# Pairing a minibinder with a strand of an AsnC family regulator

An exposed β-strand poses a particular chemical problem. Its backbone offers hydrogen bonds, but water can satisfy those too, so a binder must align its own backbone while accommodating the surrounding side chains. Here the strand belonged to an AsnC family transcriptional regulator from Kiloniellaceae, and it lay beside a helix bearing both hydrophobic and acidic residues.

Target sequence: MDDIDKRIINALQRDGRLSYRALAAIVGLSTPAVSERVRRLEDLGIIQGYTVQIDRRKLGWSLTAFVRLICPQDHYQAVYRLARDQREILECHHVTGEDCFVIKLMARDVAHLEQVIERFHGIGRSISSLVLSTAQEDKPVSPV

Starting 65-residue minibinder: MKSYEELSEELRKKYGVDISIEEVYSDGNNATVLLQIEDIRKLSPEELEEVLRIAREQVRRRKKQ

A model of the two together, with the target as the first chain:
């Protein structure tokens, strides 16, 4: 990965709606040359896709929580199915150690949060960490 | 600060549930603060709402402009 590729990645992370012409002007290439580089970054899987950032609170999701779930291996598929199927579950990570998942989820209010947590009842034990404030999220990624 | 730990001890004593408020990151202007509850089901929705209200108030007071 060269310095032009890094500049393309940085620019697109700040504004994913940049045209190839605008991006070409930023990095000092022709439009076809930038298009070829972006396509290569996509083919390599470095650019996995394009999306929008949403303020969940403005959509009515007032709470964010992280749940640590400890469950035996024969319950892992139930965890994966819940994470896939429940719209309140934003992320589900199987972390190092035994039998532990870290789940990021959202809820409309306290009553809803308890309903979402209850869906894990019988699957495992949980510790809930409700987010009171956020210092940083969705920070752009720089190559090593 | 001790005020988060003091409040956590008060909440644990009041509700009989392992509750802690923890500042896990701070850079002077921004902070990540978590309200951790072991087995949230031990609190009624009304109790959890009160705990959340108390925790949010403490965070707001520490964020003085």
């Amino acid at each position: 990965m060269d310095d032009i590729d890094k500049r393309i990645i940085n620019a697109l992370q700040r504004d994913g709606r940049l045209s190839y012409r605008a991006l070409a002007a930023i990095v000092g290439l022709s439009t076809p040359a930038v298009s070829e580089r972006v396509r290569r970054l996509e083919d390599l899987g470095i650019i996995q896709g394009y999306t929008v950032q949403i303020d969940r609170r403005k959509l009515g999701w007032s709470l964010t929580a992280f749940v640590r779930l400890i469950c035996p291996q024969d319950h892992y598929q139930a965890v994966y199915r819940l994470a896939r199927d429940q719209r309140e579950i934003l992320e589900c990570h199987h972390v190092t150690g035994e039998d532990c998942f870290v789940i990021k989820l959202m809820a409309r209010d306290v009553a809803h949060l308890e309903q979402v947590i209850e869906r894990f009842h019988g699957i495992g034990r949980s510790i809930s960490s409700l987010v009171l404030s956020t210092a940083q999220e969705d920070k752009p990624v720089s190559p090593v | 600060m001790k005020s988060y730990e003091e409040l956590s001890e008060e909440l644990r004593k009041k509700y009989g549930v392992d509750i802690s408020i923890e500042e896990v990151y701070s850079d002077g202007n921004n902070a990540t603060v978590l309200l951790q509850i072991e087995d949230i089901r031990k609190l009624s929705p009304e109790e959890l709402e009160e705990v959340l209200r108390i925790a949010r108030e403490q965070v707001r007071r520490r964020k003085k402009q």

All structures were predicted, and every verdict on binding came from computational assessment of their interfaces, not from measurement.

In the starting model, the binder's second strand, Ala31 to Ile37, paired with the target from Ala135 back to Ser128. The following binder loop reached target Ile117, Glu118 and His121, and the binder's second helix lay across target Glu114, Val110, Leu63 and Leu132. Each candidate was compared with the working design, the best found up to that point.

## The pairing strand and its surroundings

Thr32Asn+Gln36Ala was expected to leave affinity about the same. Asparagine kept the threonine's hydrogen bond to the backbone of target Ala135. Binder Gln36 had rested against target Ser129, whereas alanine only grazed Ser128 and Ser129. Neither mutation was kept.

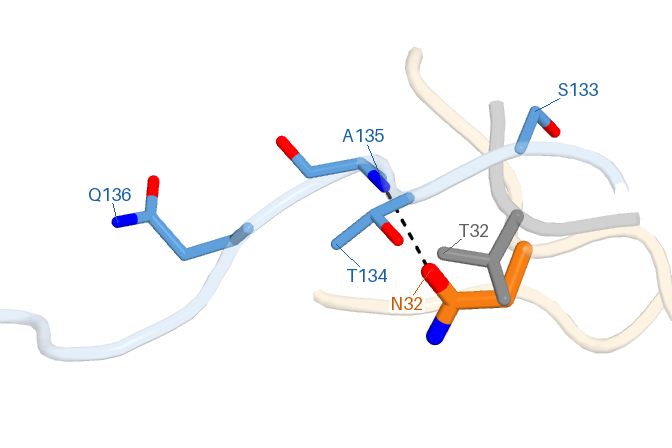
Thr32Asn beside target Ser133, Thr134, Ala135 and Gln136, with the old side chain gray, the new one orange and target residues blue. Throughout, dashed lines are the polar contacts of just the one model drawn; the text counts only contacts that most of the models share.

Ile40Leu also made no appreciable difference to predicted affinity. In the binder's loop, isoleucine had contacted target Ile117 and Ser128; leucine kept Ile117 and exchanged Ser128 for Leu113. This hydrophobic patch apparently accepted either branching pattern, and Ile40 stayed.

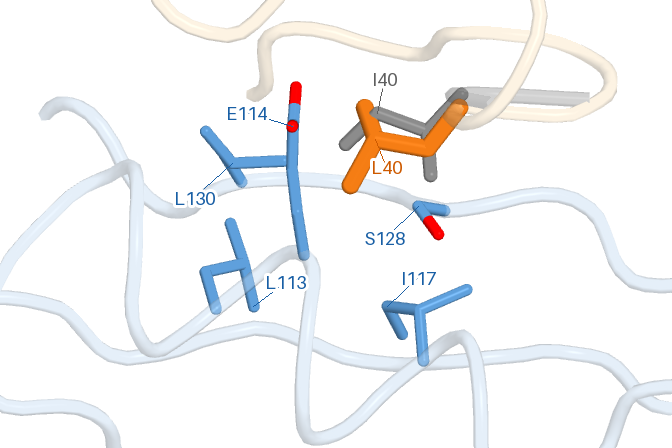
Ile40Leu with target Leu113, Glu114, Ile117, Ser128 and Leu130.

With Asp39Leu, expected affinity was essentially unchanged. Both side chains at this loop position merely brushed target Ser126, so removing the charge probably gave leucine little to bury. The aspartate remained.

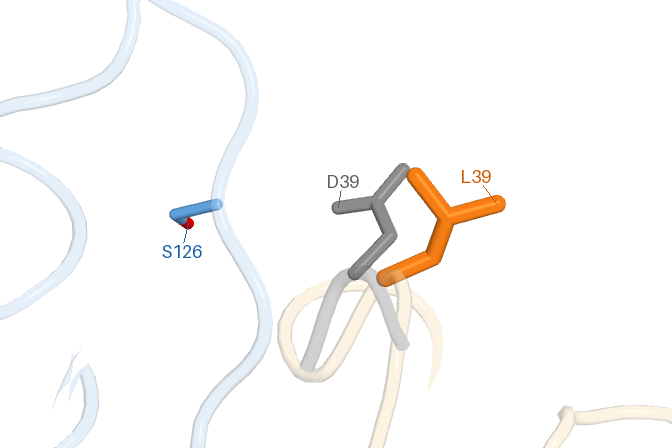
Asp39Leu near target Ser126.

Ala31Leu+Glu49Trp was expected to reduce affinity. Binder Ala31 had formed backbone hydrogen bonds with target Ser133 and Ala135, while Glu49, in the second helix, had leaned on target Val110. The candidate could not be placed reliably on the target. Either larger side chain might have crowded the interface, but their effects could not be separated, and both were discarded.

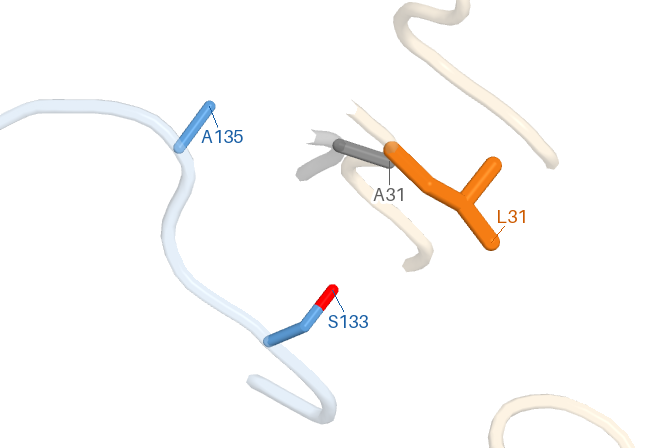
Ala31Leu with target Ser133 and Ala135.

## The helix contact and the strand's side chains

Pro45Arg was expected to enhance affinity greatly. Proline, early in the binder's second helix, had rested against target Glu114 without any way to complement its charge. Arginine kept that contact, added a salt bridge to the same glutamate and reached target Ala111. Binder Leu48 lost touch with Glu114, but the new charge pair probably outweighed that loss. This candidate became the working design.

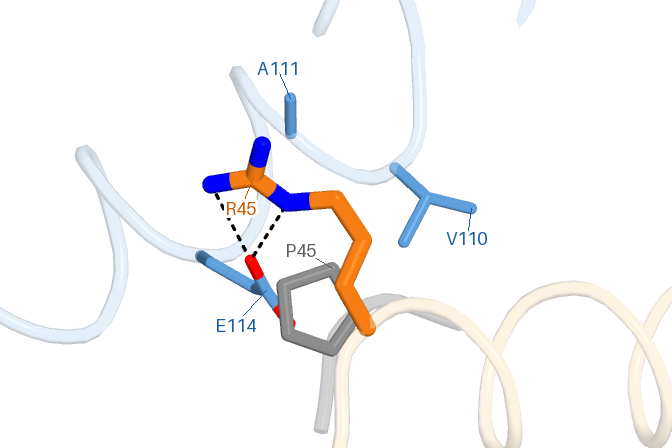
Pro45Arg with target Val110, Ala111 and Glu114.

Val33Ile+Gln36Phe was expected to enhance affinity further. Like valine, binder Ile33 lay against target Leu132 and made backbone hydrogen bonds with Leu132 and Ser133. Binder Gln36 by now contacted target Ile127, as did the phenylalanine that replaced it. The partners were thus unchanged, but more nonpolar side chains may have covered them better. Neither mutation could be credited alone, and both were carried forward.

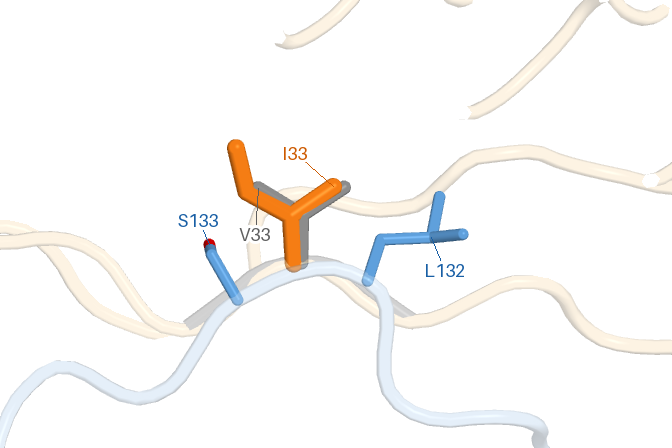
Val33Ile with target Leu132 and Ser133.

For Thr32Ser, the prediction was a large reduction in affinity. The binder's hydrogen bond from this position to the backbone of target Ala135 disappeared, leaving only glancing contact with Ser133 and Ala135. Serine has a hydroxyl too, but lacks the methyl group that helps orient threonine in a strand. Since asparagine had kept the bond in a tolerated pair of mutations, making that bond seemed more important than branching itself. Thr32 was retained.

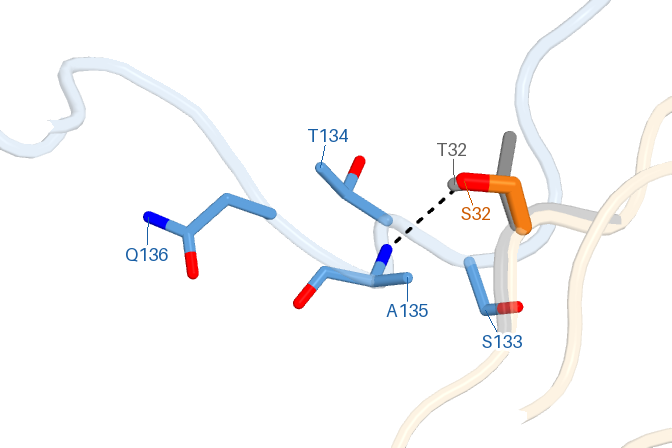
Thr32Ser with target Ser133, Thr134, Ala135 and Gln136.

## Along the binder's second helix

Leu52His was expected to reduce affinity. In the working design, binder Leu52 sat loosely among target Leu63, Val110, Leu130 and Leu132. Histidine settled against Leu130, and a hydrogen bond from binder Arg56 to the backbone of target Ser62 was lost. A polar ring probably suited these aliphatic surroundings poorly and may have disturbed the neighboring arginine, so leucine stayed.

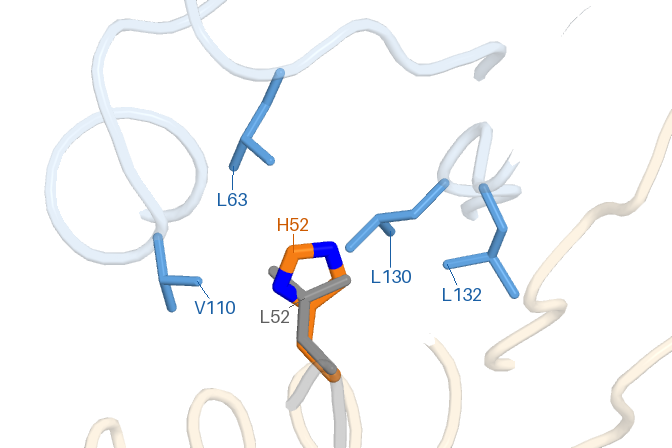
Leu52His among target Leu63, Val110, Leu130 and Leu132.

Leu52Ser+Arg56Ile was expected to reduce affinity sharply. The small, polar serine only skimmed target Val110 and Leu130. Isoleucine could not reproduce the arginine's bond to target Ser62 and scarcely reached Leu132. The binder appeared to have given up both hydrophobic cover and a polar anchor, and the pair was rejected.

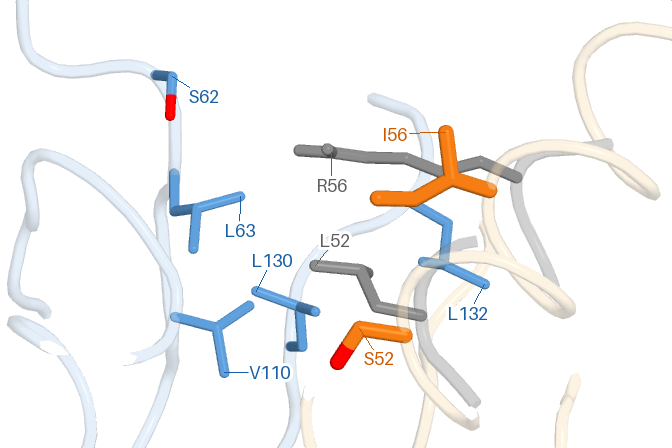
Leu52Ser+Arg56Ile with target Ser62, Leu63, Val110, Leu130 and Leu132.

On its own, Arg56Leu was expected to reduce affinity as well. Leucine made contact with target Leu132, and binder Leu52 gained firmer contact with target Leu63, but the hydrogen bond to Ser62 was gone. The added packing apparently did not repay that loss, consistent with the other candidates that had broken this bond. Arg56 was kept.

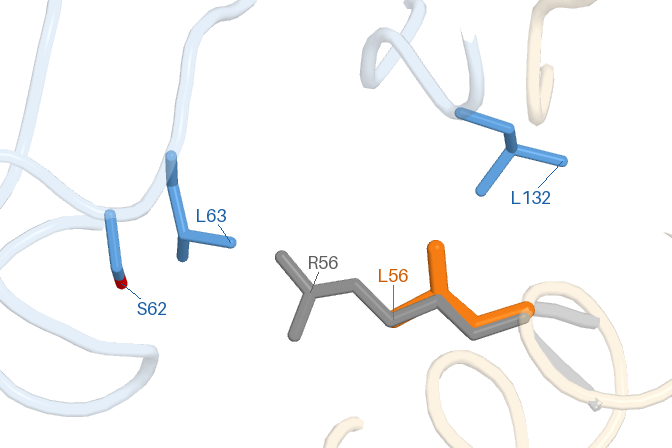
Arg56Leu with target Ser62, Leu63 and Leu132.

## The binder's periphery and the loop contact

Glu23Val was expected to enhance affinity. Neither residue, in the binder's first strand, made a persistent contact with the target, so the contacts did not explain the result. Valine favors strands and might have steadied the binder's sheet, although that was conjecture. The mutation joined the working design.

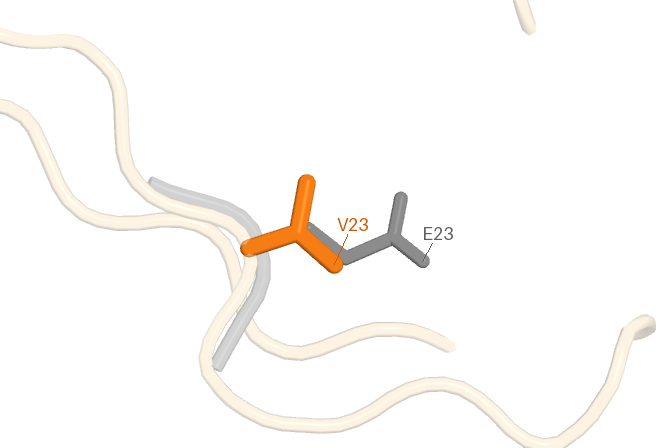
Glu23Val, with no target residue close enough to be drawn.

Ile40Leu, tried again on this background, left expected affinity about where it was. The binder's contact shifted from target Ile117 to Leu113, trading one aliphatic partner for another on the same helix. Isoleucine again stayed.

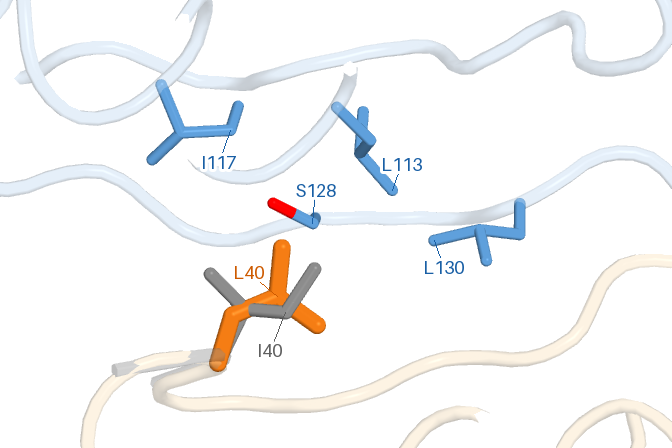
Ile40Leu with target Leu113, Ile117, Ser128 and Leu130.

No real change in affinity was predicted for Ser3Thr. Near the binder's amino terminus, neither small hydroxyl side chain engaged the target consistently, and the mutation was not adopted.

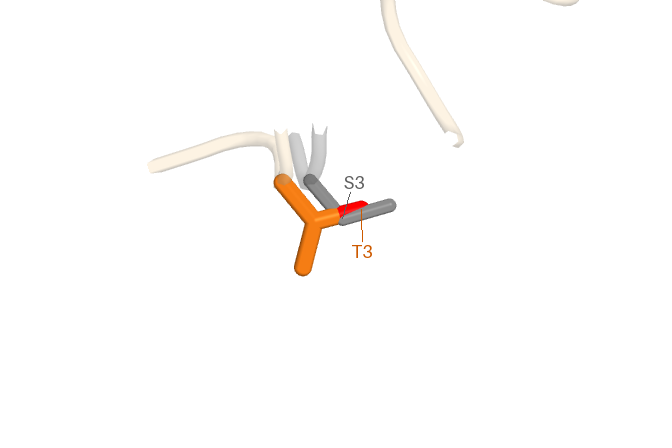
Ser3Thr, with no target residue near enough to show.

## The binder's sheet

Leu34His+Leu35Tyr was expected to reduce affinity substantially. Binder Leu34 had covered target Ser129 and Val131, while Leu35 had contacted target Leu132 and paired its backbone with Leu130. No trustworthy arrangement of the complex emerged after the change. Neighboring strand residues point to opposite faces of a sheet, so these polar rings may have disrupted packing on either face or both. The leucines were retained.

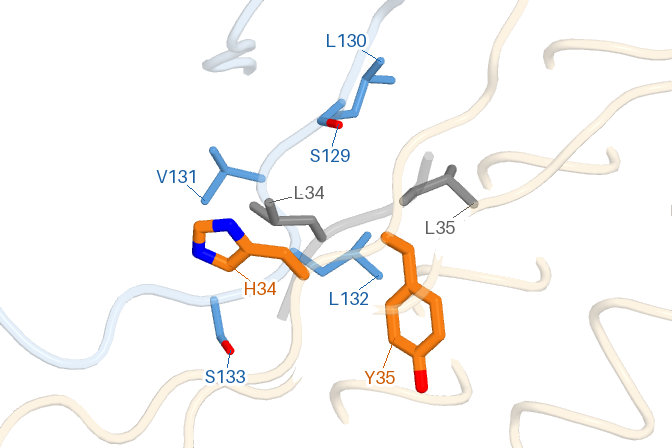
Leu34His+Leu35Tyr laid onto the earlier design's pose, with target Ser129, Leu130, Val131, Leu132 and Ser133.

Phe36Leu was expected to reduce affinity. Phenylalanine had lain against target Ile127, whereas leucine contacted Ser129, and the salt bridge between binder Arg41 and target Glu118 was lost. This suggested that the aromatic ring covered Ile127 in a way a smaller hydrophobe could not. The earlier tolerance of alanine was compatible with that reading, since it had replaced a glutamine that was not then contacting Ile127. Phe36 stayed.

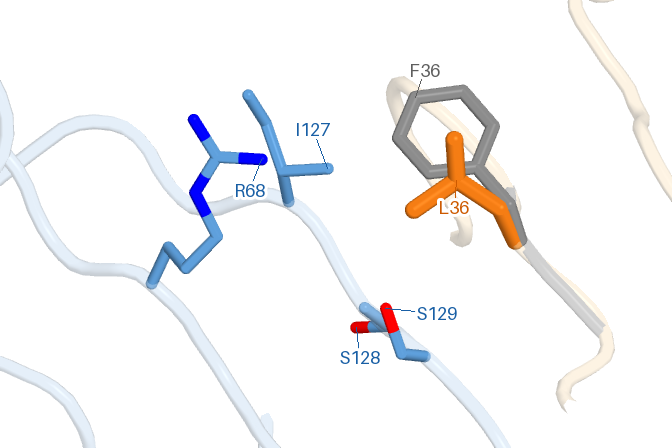
Phe36Leu with target Arg68, Ile127, Ser128 and Ser129.

A large drop in affinity was expected from Ile33Trp. Tryptophan preserved the backbone bonds to target Leu132 and Ser133 and added packing against Ser133. However, binder Ala31 lost its backbone pairing with target Ala135, and binder Arg41 lost its salt bridge to Glu118. The indole was probably too bulky for a place that accommodated valine or isoleucine, loosening the end of the paired strand. It was rejected.

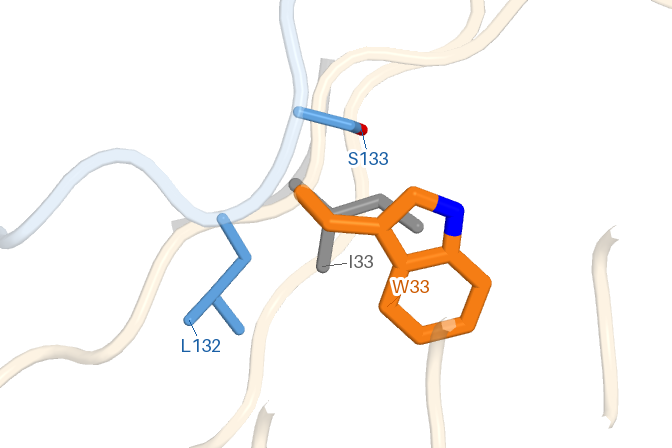
Ile33Trp with target Leu132 and Ser133.

Val24Ile+Asn29Pro was expected to have little effect on affinity. These positions, in the binder's first strand and the following loop, had no lasting target contact before or after, and neither mutation was kept. The bridge from binder Arg41 to target Glu118 vanished here too, which argued against blaming earlier reductions on that bridge alone.

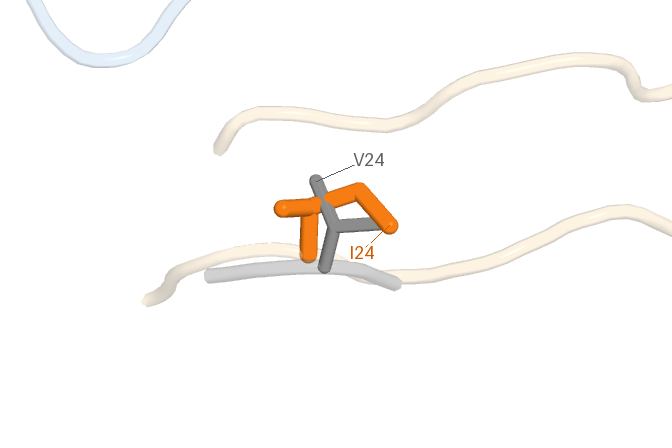
Val24Ile, with no target residue within drawing distance.

## What the target favors

The best design carried Glu23Val+Val33Ile+Gln36Phe+Pro45Arg and was expected to bind far more strongly than the starting minibinder.

Final sequence: MKSYEELSEELRKKYGVDISIEVVYSDGNNATILLFIEDIRKLSREELEEVLRIAREQVRRRKKQ

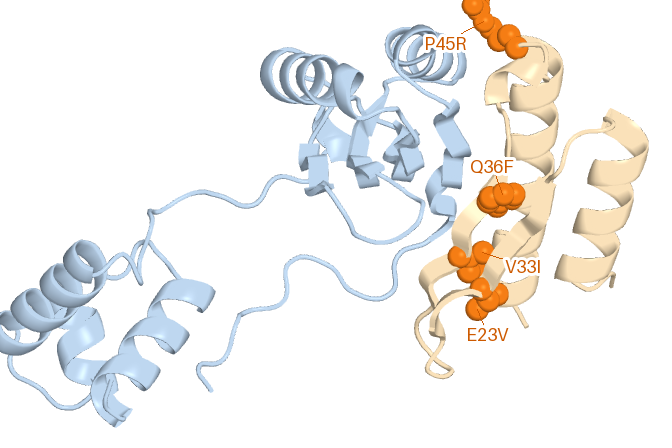
The final complex, with the target pale blue, the binder pale orange and side chains that differ from the start as orange spheres.

The predictions favored a binder strand whose backbone, at positions 31, 33, 35 and 37, paired along target Ser128 to Ala135. On that strand they favored a side chain at 32 able to hydrogen-bond to the Ala135 backbone, a modest aliphatic residue at 33 against Leu132, leucines at 34 and 35, and phenylalanine at 36 over Ile127. On the binder's helix, they favored Arg45 opposite target Glu114, Leu52 in the hydrophobic patch and Arg56 reaching the target Ser62 backbone. Binder position 40 accepted isoleucine or leucine, and Val23 helped for reasons the contacts did not reveal.

The models argued against serine at binder position 32, tryptophan at 33, leucine at 36, polar residues at 52 and aliphatic replacements for Arg56. Enlarging 31 and 49 together, or placing polar rings at both 34 and 35, was also disfavored. Added hydrophobic contact was not predicted to pay when it cost a hydrogen bond to the target's backbone.